An arginine at the start of a short helix stands out at this site on the bacterial small ribosomal subunit protein uS8. In the starting model, all three CDR loops of a nanobody met it. The structures and binding effects described here were all predicted, and none was measured.

Target sequence: MPMTDPIADLLVRIQSGSHRGFEKIDVPASRMKVGLVRILKAEGFIANYKVMEDARKHPSIRIYLKYAGVRQEVIQGVRRISKPGLRIYRPYGAFSKRGDAGAVTIVSTPKGLLTDRQAFQAKVGGELLCQVW

Starting nanobody: EVQLVESGGGLVQAGGFLRLSCELRGSTSIFPDDAWFRQAPGKEREFVAGMGDSTLYAEFVKGRFTISRDNAKSTVYLQMSSLKPEDTAIYFCARLDPGYLNVLPEDYDYWGRGTQVTVSS

The predicted pose of the binder on its target:
């Protein structure tokens, strides 16, 4: 069955796996999910990831979770902002006042999938997909 | 290892045409995205056009350039028309693999050596 919100599902799986102390998790791959996971690695929220095929030859992402120390998950929280039934958009100026104490907002823009800081620098607004801290 | 080899650059008069080619050699990937960037002397490298599931063009392109891909030849093209002197730059192809297409040069994993395009007035 296709899931209703694949981005929300990804975020929940990462958060749950991190909370439970898993070394890694596997999720069904898509270009959007790869883009999100790539940003999470670049921002230091996960250790690594790998795109591969599962046993049934379907694309899969293996995500290696990151911990600050014994039993200390790096990801403190996740939030889905835009939903399929309620899209949330902001202009690039909305990002300039953000106090970014370890939080990252991921934005879908005409210039690609960017963080809030990157969207501000590129002077482009977009749809707020999620936030991770 | 992945190699990107650009060709097709040269000297052309304003209003002219060029077709840049980028041959992508190496391993097959899942969800590759390919893009063209350019860098004029003294300027930062800037996004020109990209191709993944869809296409993305920089605003300055304004319909003058078209990106395309021939998967059988593992080649990405940039068809350039109505060229202007301000289009003078070294043009680089780049691959984001795996990834989601964007305009940020620091996100791209593989780069060609570039091909010079010079547009005379």

Numbering runs sequentially along each chain, without an antibody scheme. Mutations are always in the nanobody, and each variant was compared with the template, the best design up to that point.

## Variant 1: L96F+D107A

In CDR3, Leu96 grazed the target's Arg38, and the backbone of Asp107 hydrogen-bonded to it. Predicted affinity fell sharply. No reliable pose emerged; a bulky ring or the loss of an acid near this arginine could have been responsible.

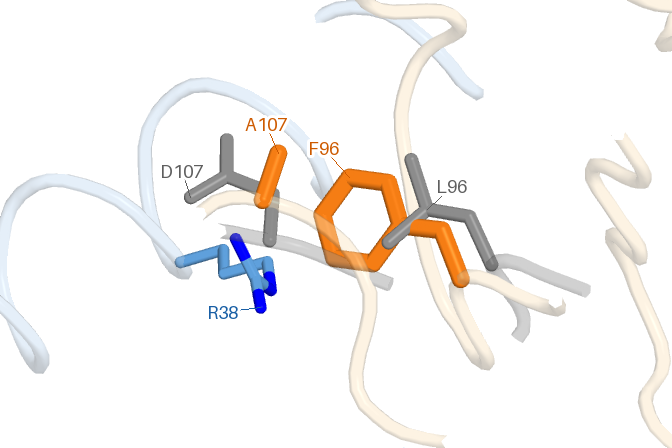
L96F+D107A beside target Arg38, with old side chains gray, new ones orange and target residues blue. In every panel, a dashed line is a polar contact in that particular model; the text goes by what most predictions agree on, which may be fewer bonds.

## Variant 2: L96E+N102G

Leu96 lay at the edge of target Arg38, while Asn102 packed against target Gly112. The pair was predicted to be severely damaging. The model could not place the nanobody confidently, despite the new acid near an arginine. Glycine may have loosened CDR3.

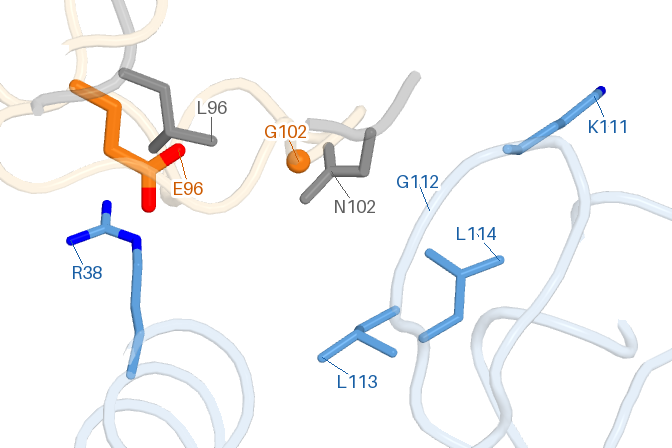
L96E+N102G with target Arg38 and Lys111 to Leu114.

## Variant 3: P32Y+L104M

Pro32 in CDR1 made a backbone hydrogen bond to target Arg31, and Leu104 in CDR3 rested on target Leu114 and Gln118. This variant outperformed the template in silico and replaced it. Both new residues kept those contacts. CDR3 gained packing on target Tyr49, Gly35 and Leu114, while the nanobody's Ile30 left target Val51. The loops may have settled more snugly.

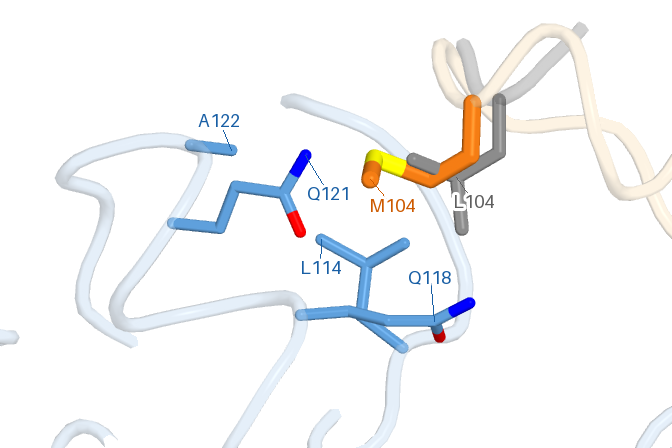
L104M among target Leu114, Gln118, Gln121 and Ala122.

## Variant 4: Y32D+E106S

Tyr32 held the backbone bond to target Arg31, and Glu106 in CDR3 brushed target Gln118. The variant was predicted to bind worse. Asp32 barely reached the arginine and Ser106 had no lasting contact. The lost bond probably outweighed Ile30's return to target Val51.

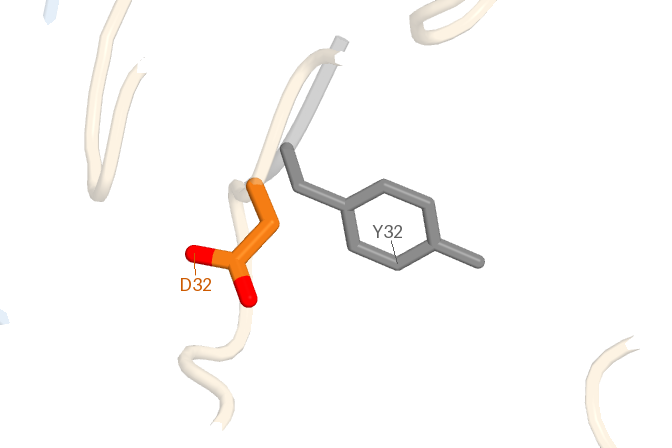
Y32D, with no target residue close enough to be drawn.

## Variant 5: S54R+L56I

In CDR2, Ser54 had no stable partner and Leu56 leaned on target Lys111. The change was computed to be favorable and was carried forward. Ile56 kept the packing, Arg54 hydrogen-bonded to the backbone of target Thr109, and the backbone of the nanobody's Pro98 bonded to target Tyr49. Arginine's longer reach plausibly helped.

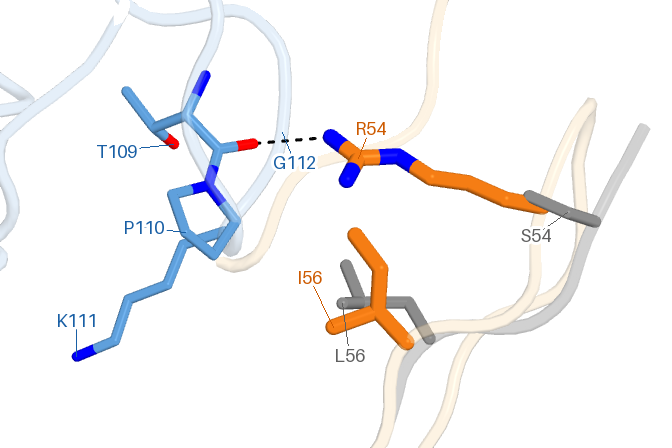
S54R+L56I beside target Thr109 to Gly112.

## Variant 6: I30S+V103Y

Ile30 in CDR1 packed on target Pro59. Val103 in CDR3 packed on target Lys111 and paired with it backbone to backbone. Predicted affinity dropped steeply. Tyr103 preserved both interactions, but Ser30 only skimmed target Arg31. Although CDR3 gained some packing, the bonds to target Thr109 and Tyr49 and the Ile56 contact vanished, suggesting a shifted pose.

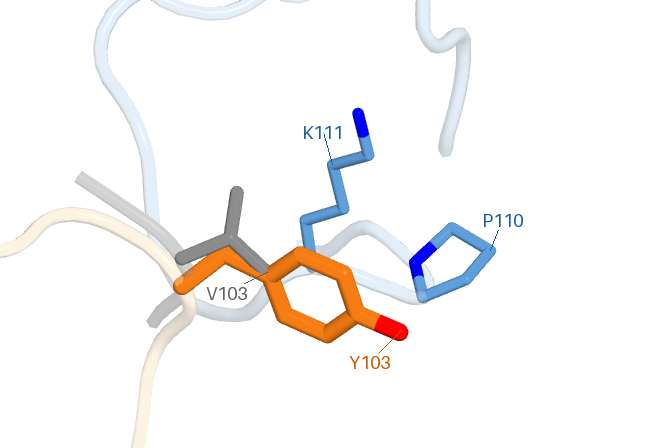
V103Y next to target Pro110 and Lys111.

## Variant 7: D33W+Y100R

Asp33 in CDR1 formed a salt bridge with target Arg31. Tyr100 in CDR3 lay against target Arg31, Met32, Gly35 and Leu113. The variant underperformed badly in silico and had no dependable pose. Arginine probably suited this largely nonpolar patch poorly, and tryptophan may have crowded its neighbors.

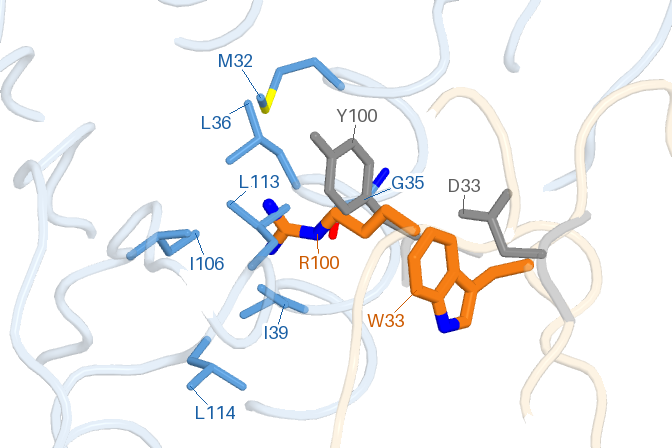
D33W+Y100R laid onto the template's pose, with target Met32, Gly35, Leu36 and Leu113 among the residues drawn.

## Variant 8: D33V+L96I

Asp33 was salt-bridged to target Arg31, and Leu96 only just reached target Arg38. The pair was predicted to be advantageous and became the template. Val33 gave up the salt bridge, but Ile96 packed on Arg38, and the backbones of the nanobody's Phe31 and Gly99 bonded to Arg31. Pro98 traded target Tyr49 for Val34, and Tyr100 left target Gly35. The new contacts apparently outweighed the losses.

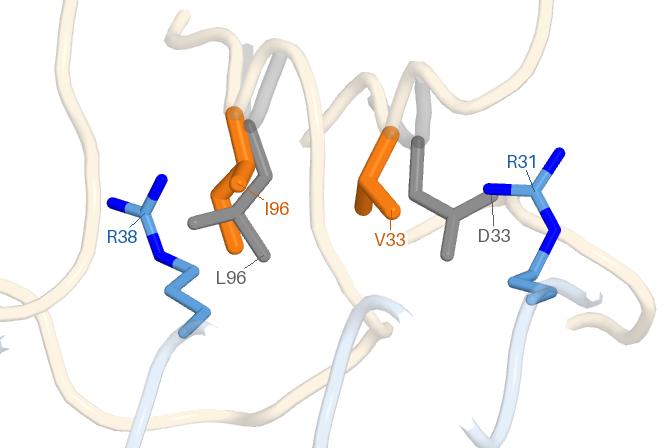
D33V+L96I with target Arg31 and Arg38.

## Variant 9: V33E+D109Q

Val33 grazed target Arg31, while Asp109 in CDR3 formed a salt bridge with target Arg38. The result was computed to be strongly unfavorable. Glu33 made a salt bridge to Arg31, but Gln109 lost touch with the target. Ile96 and Pro98 also lost their contacts with Arg38, and the Phe31 backbone bond disappeared. Asp109 may have been holding that arginine in place.

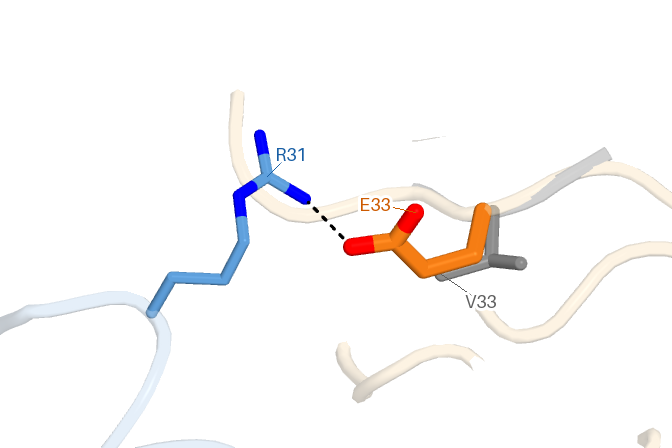
V33E beside target Arg31.

## Variant 10: D53Q+P98W

Asp53 in CDR2 packed and paired its charge with target Arg31. Pro98 sat on target Val34 and Val51, its backbone bonded to Arg38. The variant was predicted to bind far worse, with no trustworthy pose. It had lost a charge and swapped a compact, rigid ring for a bulky one; either could have mattered.

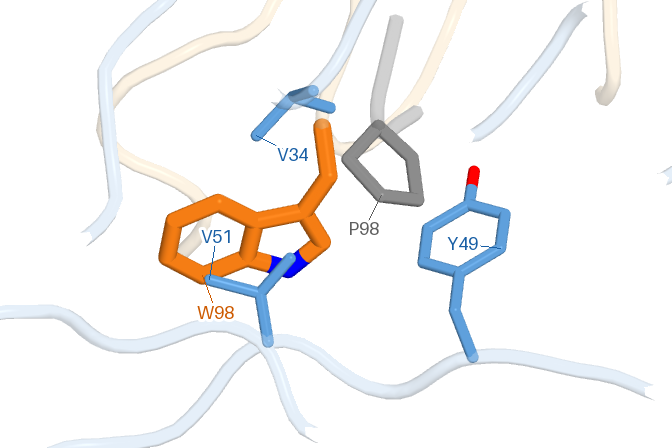
P98W with target Val34, Tyr49 and Val51.

## Variant 11: F31V+D53E

The nanobody's Phe31 nestled among target Ala29, Ser30, Arg31, Val34, Val51 and Pro59, and Asp53 was salt-bridged to Arg31. Predicted affinity fell a long way, and the pose became uncertain. Valine was probably too small for the pocket, and glutamate may have placed its charge too far out.

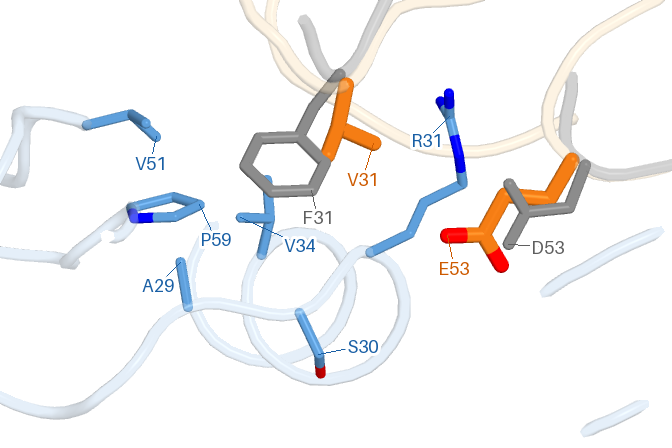
F31V+D53E laid onto the template's pose, with target Ala29 to Arg31, Val34, Val51 and Pro59.

## Variant 12: R54Y+N102S

Arg54 bonded to the backbone of target Thr109, and Asn102 packed on target Gly112 and Leu114. This variant was predicted to bind better and became the template. Tyr54 and Ser102 touched the target's loop only lightly, while the nanobody's Glu106 gained a hydrogen bond to target Gln118. These contacts did not clearly explain the gain.

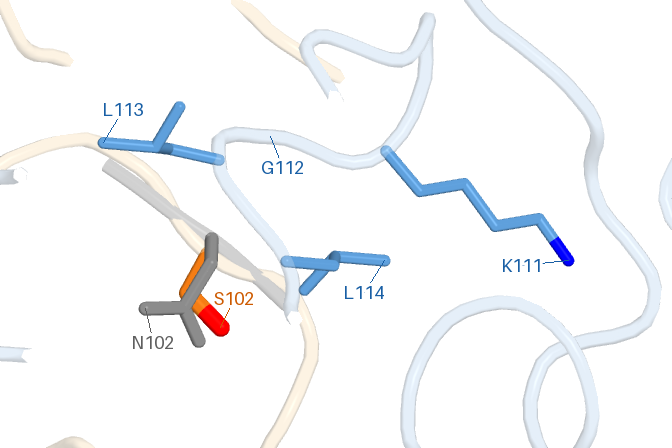
N102S beside target Lys111 to Leu114.

## Variant 13: L101I+D107Q

Leu101 in CDR3 paired backbone to backbone with target Leu113. Asp107 hydrogen-bonded to target Gln118 and, through its backbone, to Arg38. The mutations were predicted to be highly damaging. Both backbone bonds survived, but the bond to Gln118 did not. That loss, the missing charge or strain from the branched isoleucine may have contributed.

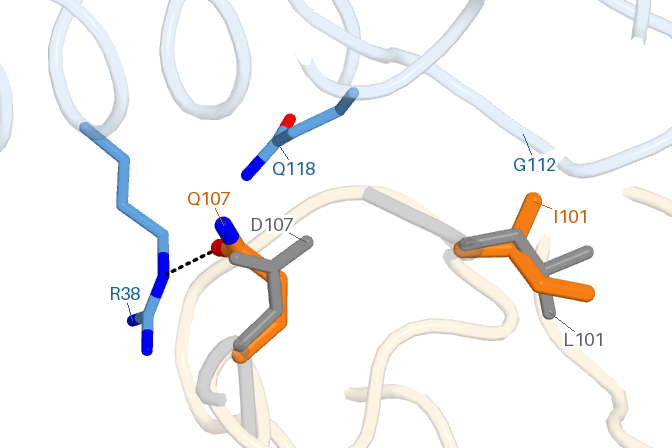
L101I+D107Q with target Arg38, Gly112 and Gln118.

## Variant 14: S102M+V103I

Ser102 brushed target Lys111, Gly112 and Leu114, and Val103 packed and backbone-paired with Lys111. In silico, the variant underperformed by a wide margin. No convincing pose remained, perhaps because larger side chains pushed the paired backbones apart.

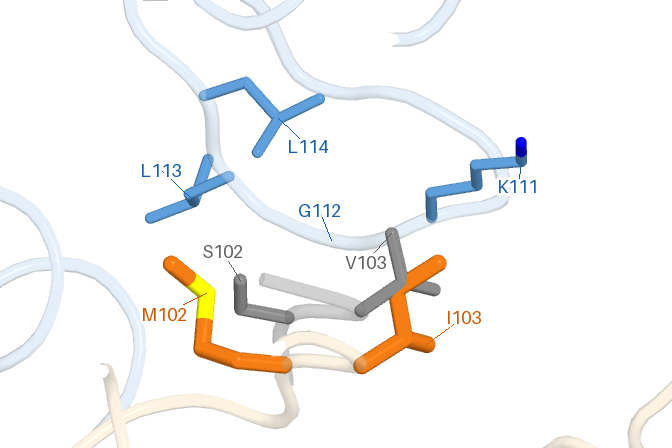
S102M+V103I along target Lys111 to Leu114.

## Variant 15: I96W+S102D

Ile96 packed on target Arg38, and Ser102 lay lightly against the target's loop around Gly112. The combination was computed to be very unfavorable and left the pose unresolved. Tryptophan may have been too large, or aspartate costly to shield from water.

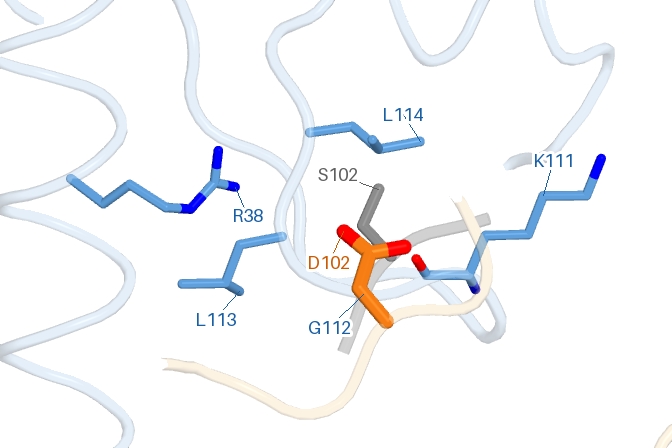
S102D with target Arg38 and Lys111 to Leu114.

## Variant 16: D53A+V103Y

Asp53 supplied the salt bridge to target Arg31, and Val103 lay along target Lys111. Predicted affinity plunged, and no firm pose was found. Tyr103 had kept its contacts in variant 6, which cast suspicion on the missing acid, although that variant had also fared badly.

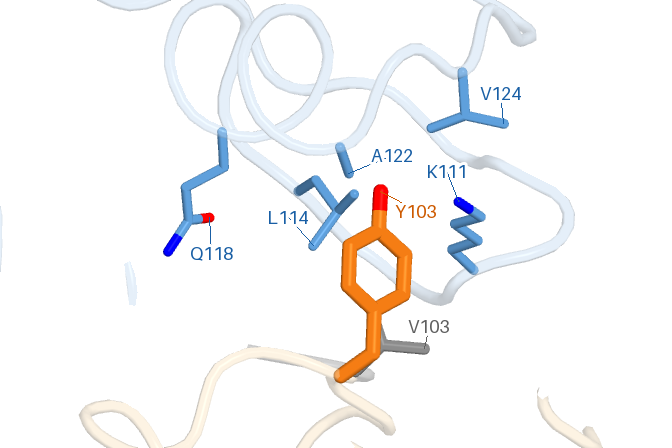
V103Y laid onto the template's pose, with target Lys111, Leu114, Gln118, Ala122 and Val124.

## Variant 17: G52V+Y100K

Gly52 in CDR2 skimmed target Arg31, and Tyr100 packed on target Arg31, Met32 and Leu113. Much worse binding was predicted, with no reliable placement. Lysine replaced a flat ring with a positive charge near an arginine, and valine may have lacked room.

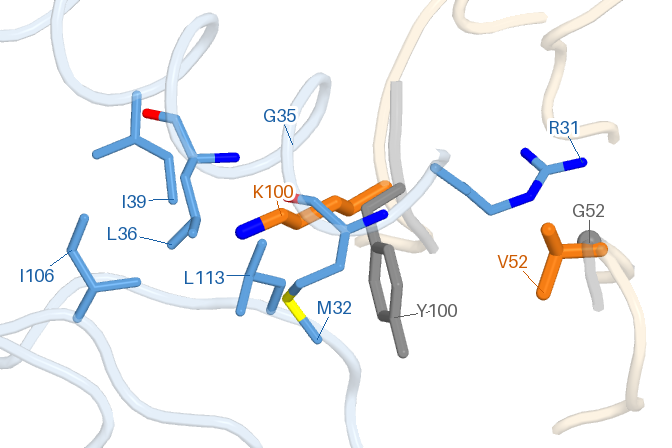
G52V+Y100K laid onto the template's pose, with target Arg31, Met32, Gly35 and Leu113 among the residues drawn.

## Variant 18: D53N+Y100L

Asp53 and Tyr100 both pressed on target Arg31, the tyrosine also covering target Met32 and Leu113. The pair was predicted to be deeply damaging, and the pose was again uncertain. Asparagine kept the shape without the charge, and leucine was nonpolar without the ring, so either feature may have been needed.

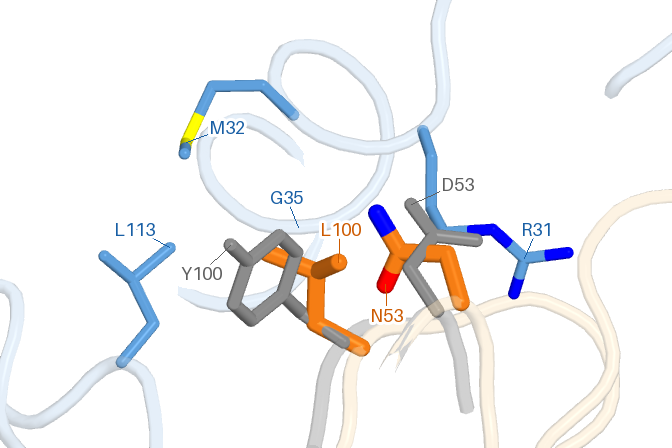
D53N+Y100L with target Arg31, Met32, Gly35 and Leu113.

## The final design

Variant 12 was the best overall, predicted to bind far better than the start and with a confidently modelled interface. It carried P32Y+D33V+S54Y+L56I+L96I+N102S+L104M.

Final nanobody: EVQLVESGGGLVQAGGFLRLSCELRGSTSIFYVDAWFRQAPGKEREFVAGMGDYTIYAEFVKGRFTISRDNAKSTVYLQMSSLKPEDTAIYFCARIDPGYLSVMPEDYDYWGRGTQVTVSS

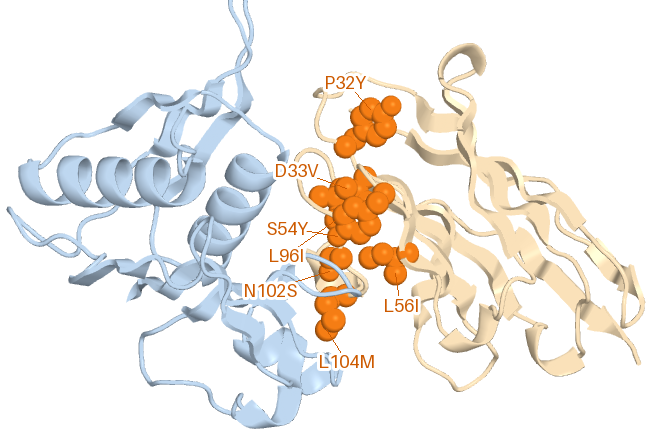
The final complex, with the target pale blue, the nanobody pale orange and side chains that differ from the start as orange spheres.

Because mutations came in pairs, the role of each position remains an inference. Around target Arg31, the predictions favor a nanobody with aspartate at 53, aromatic rings at 31 and 100, and backbone hydrogen bonds from 31, 32 and 99. An extra acid at 33 was dispensable. Around target Arg38, they favor isoleucine at 96, proline at 98 and aspartates at 107 and 109.

Along target Lys111 to Leu113, they favor backbone pairing through the nanobody's Leu101 and Val103, with a small serine between. Nonpolar side chains at 30, 56 and 104 cover target Pro59, Lys111 and Leu114, respectively, and the nanobody's Glu106 and Asp107 bond to target Gln118.

The predictions argue against aromatic bulk at 96, 98 or 103, positive charge at 100, smaller side chains at 30 or 31, and replacing the aspartates at 53, 107 or 109.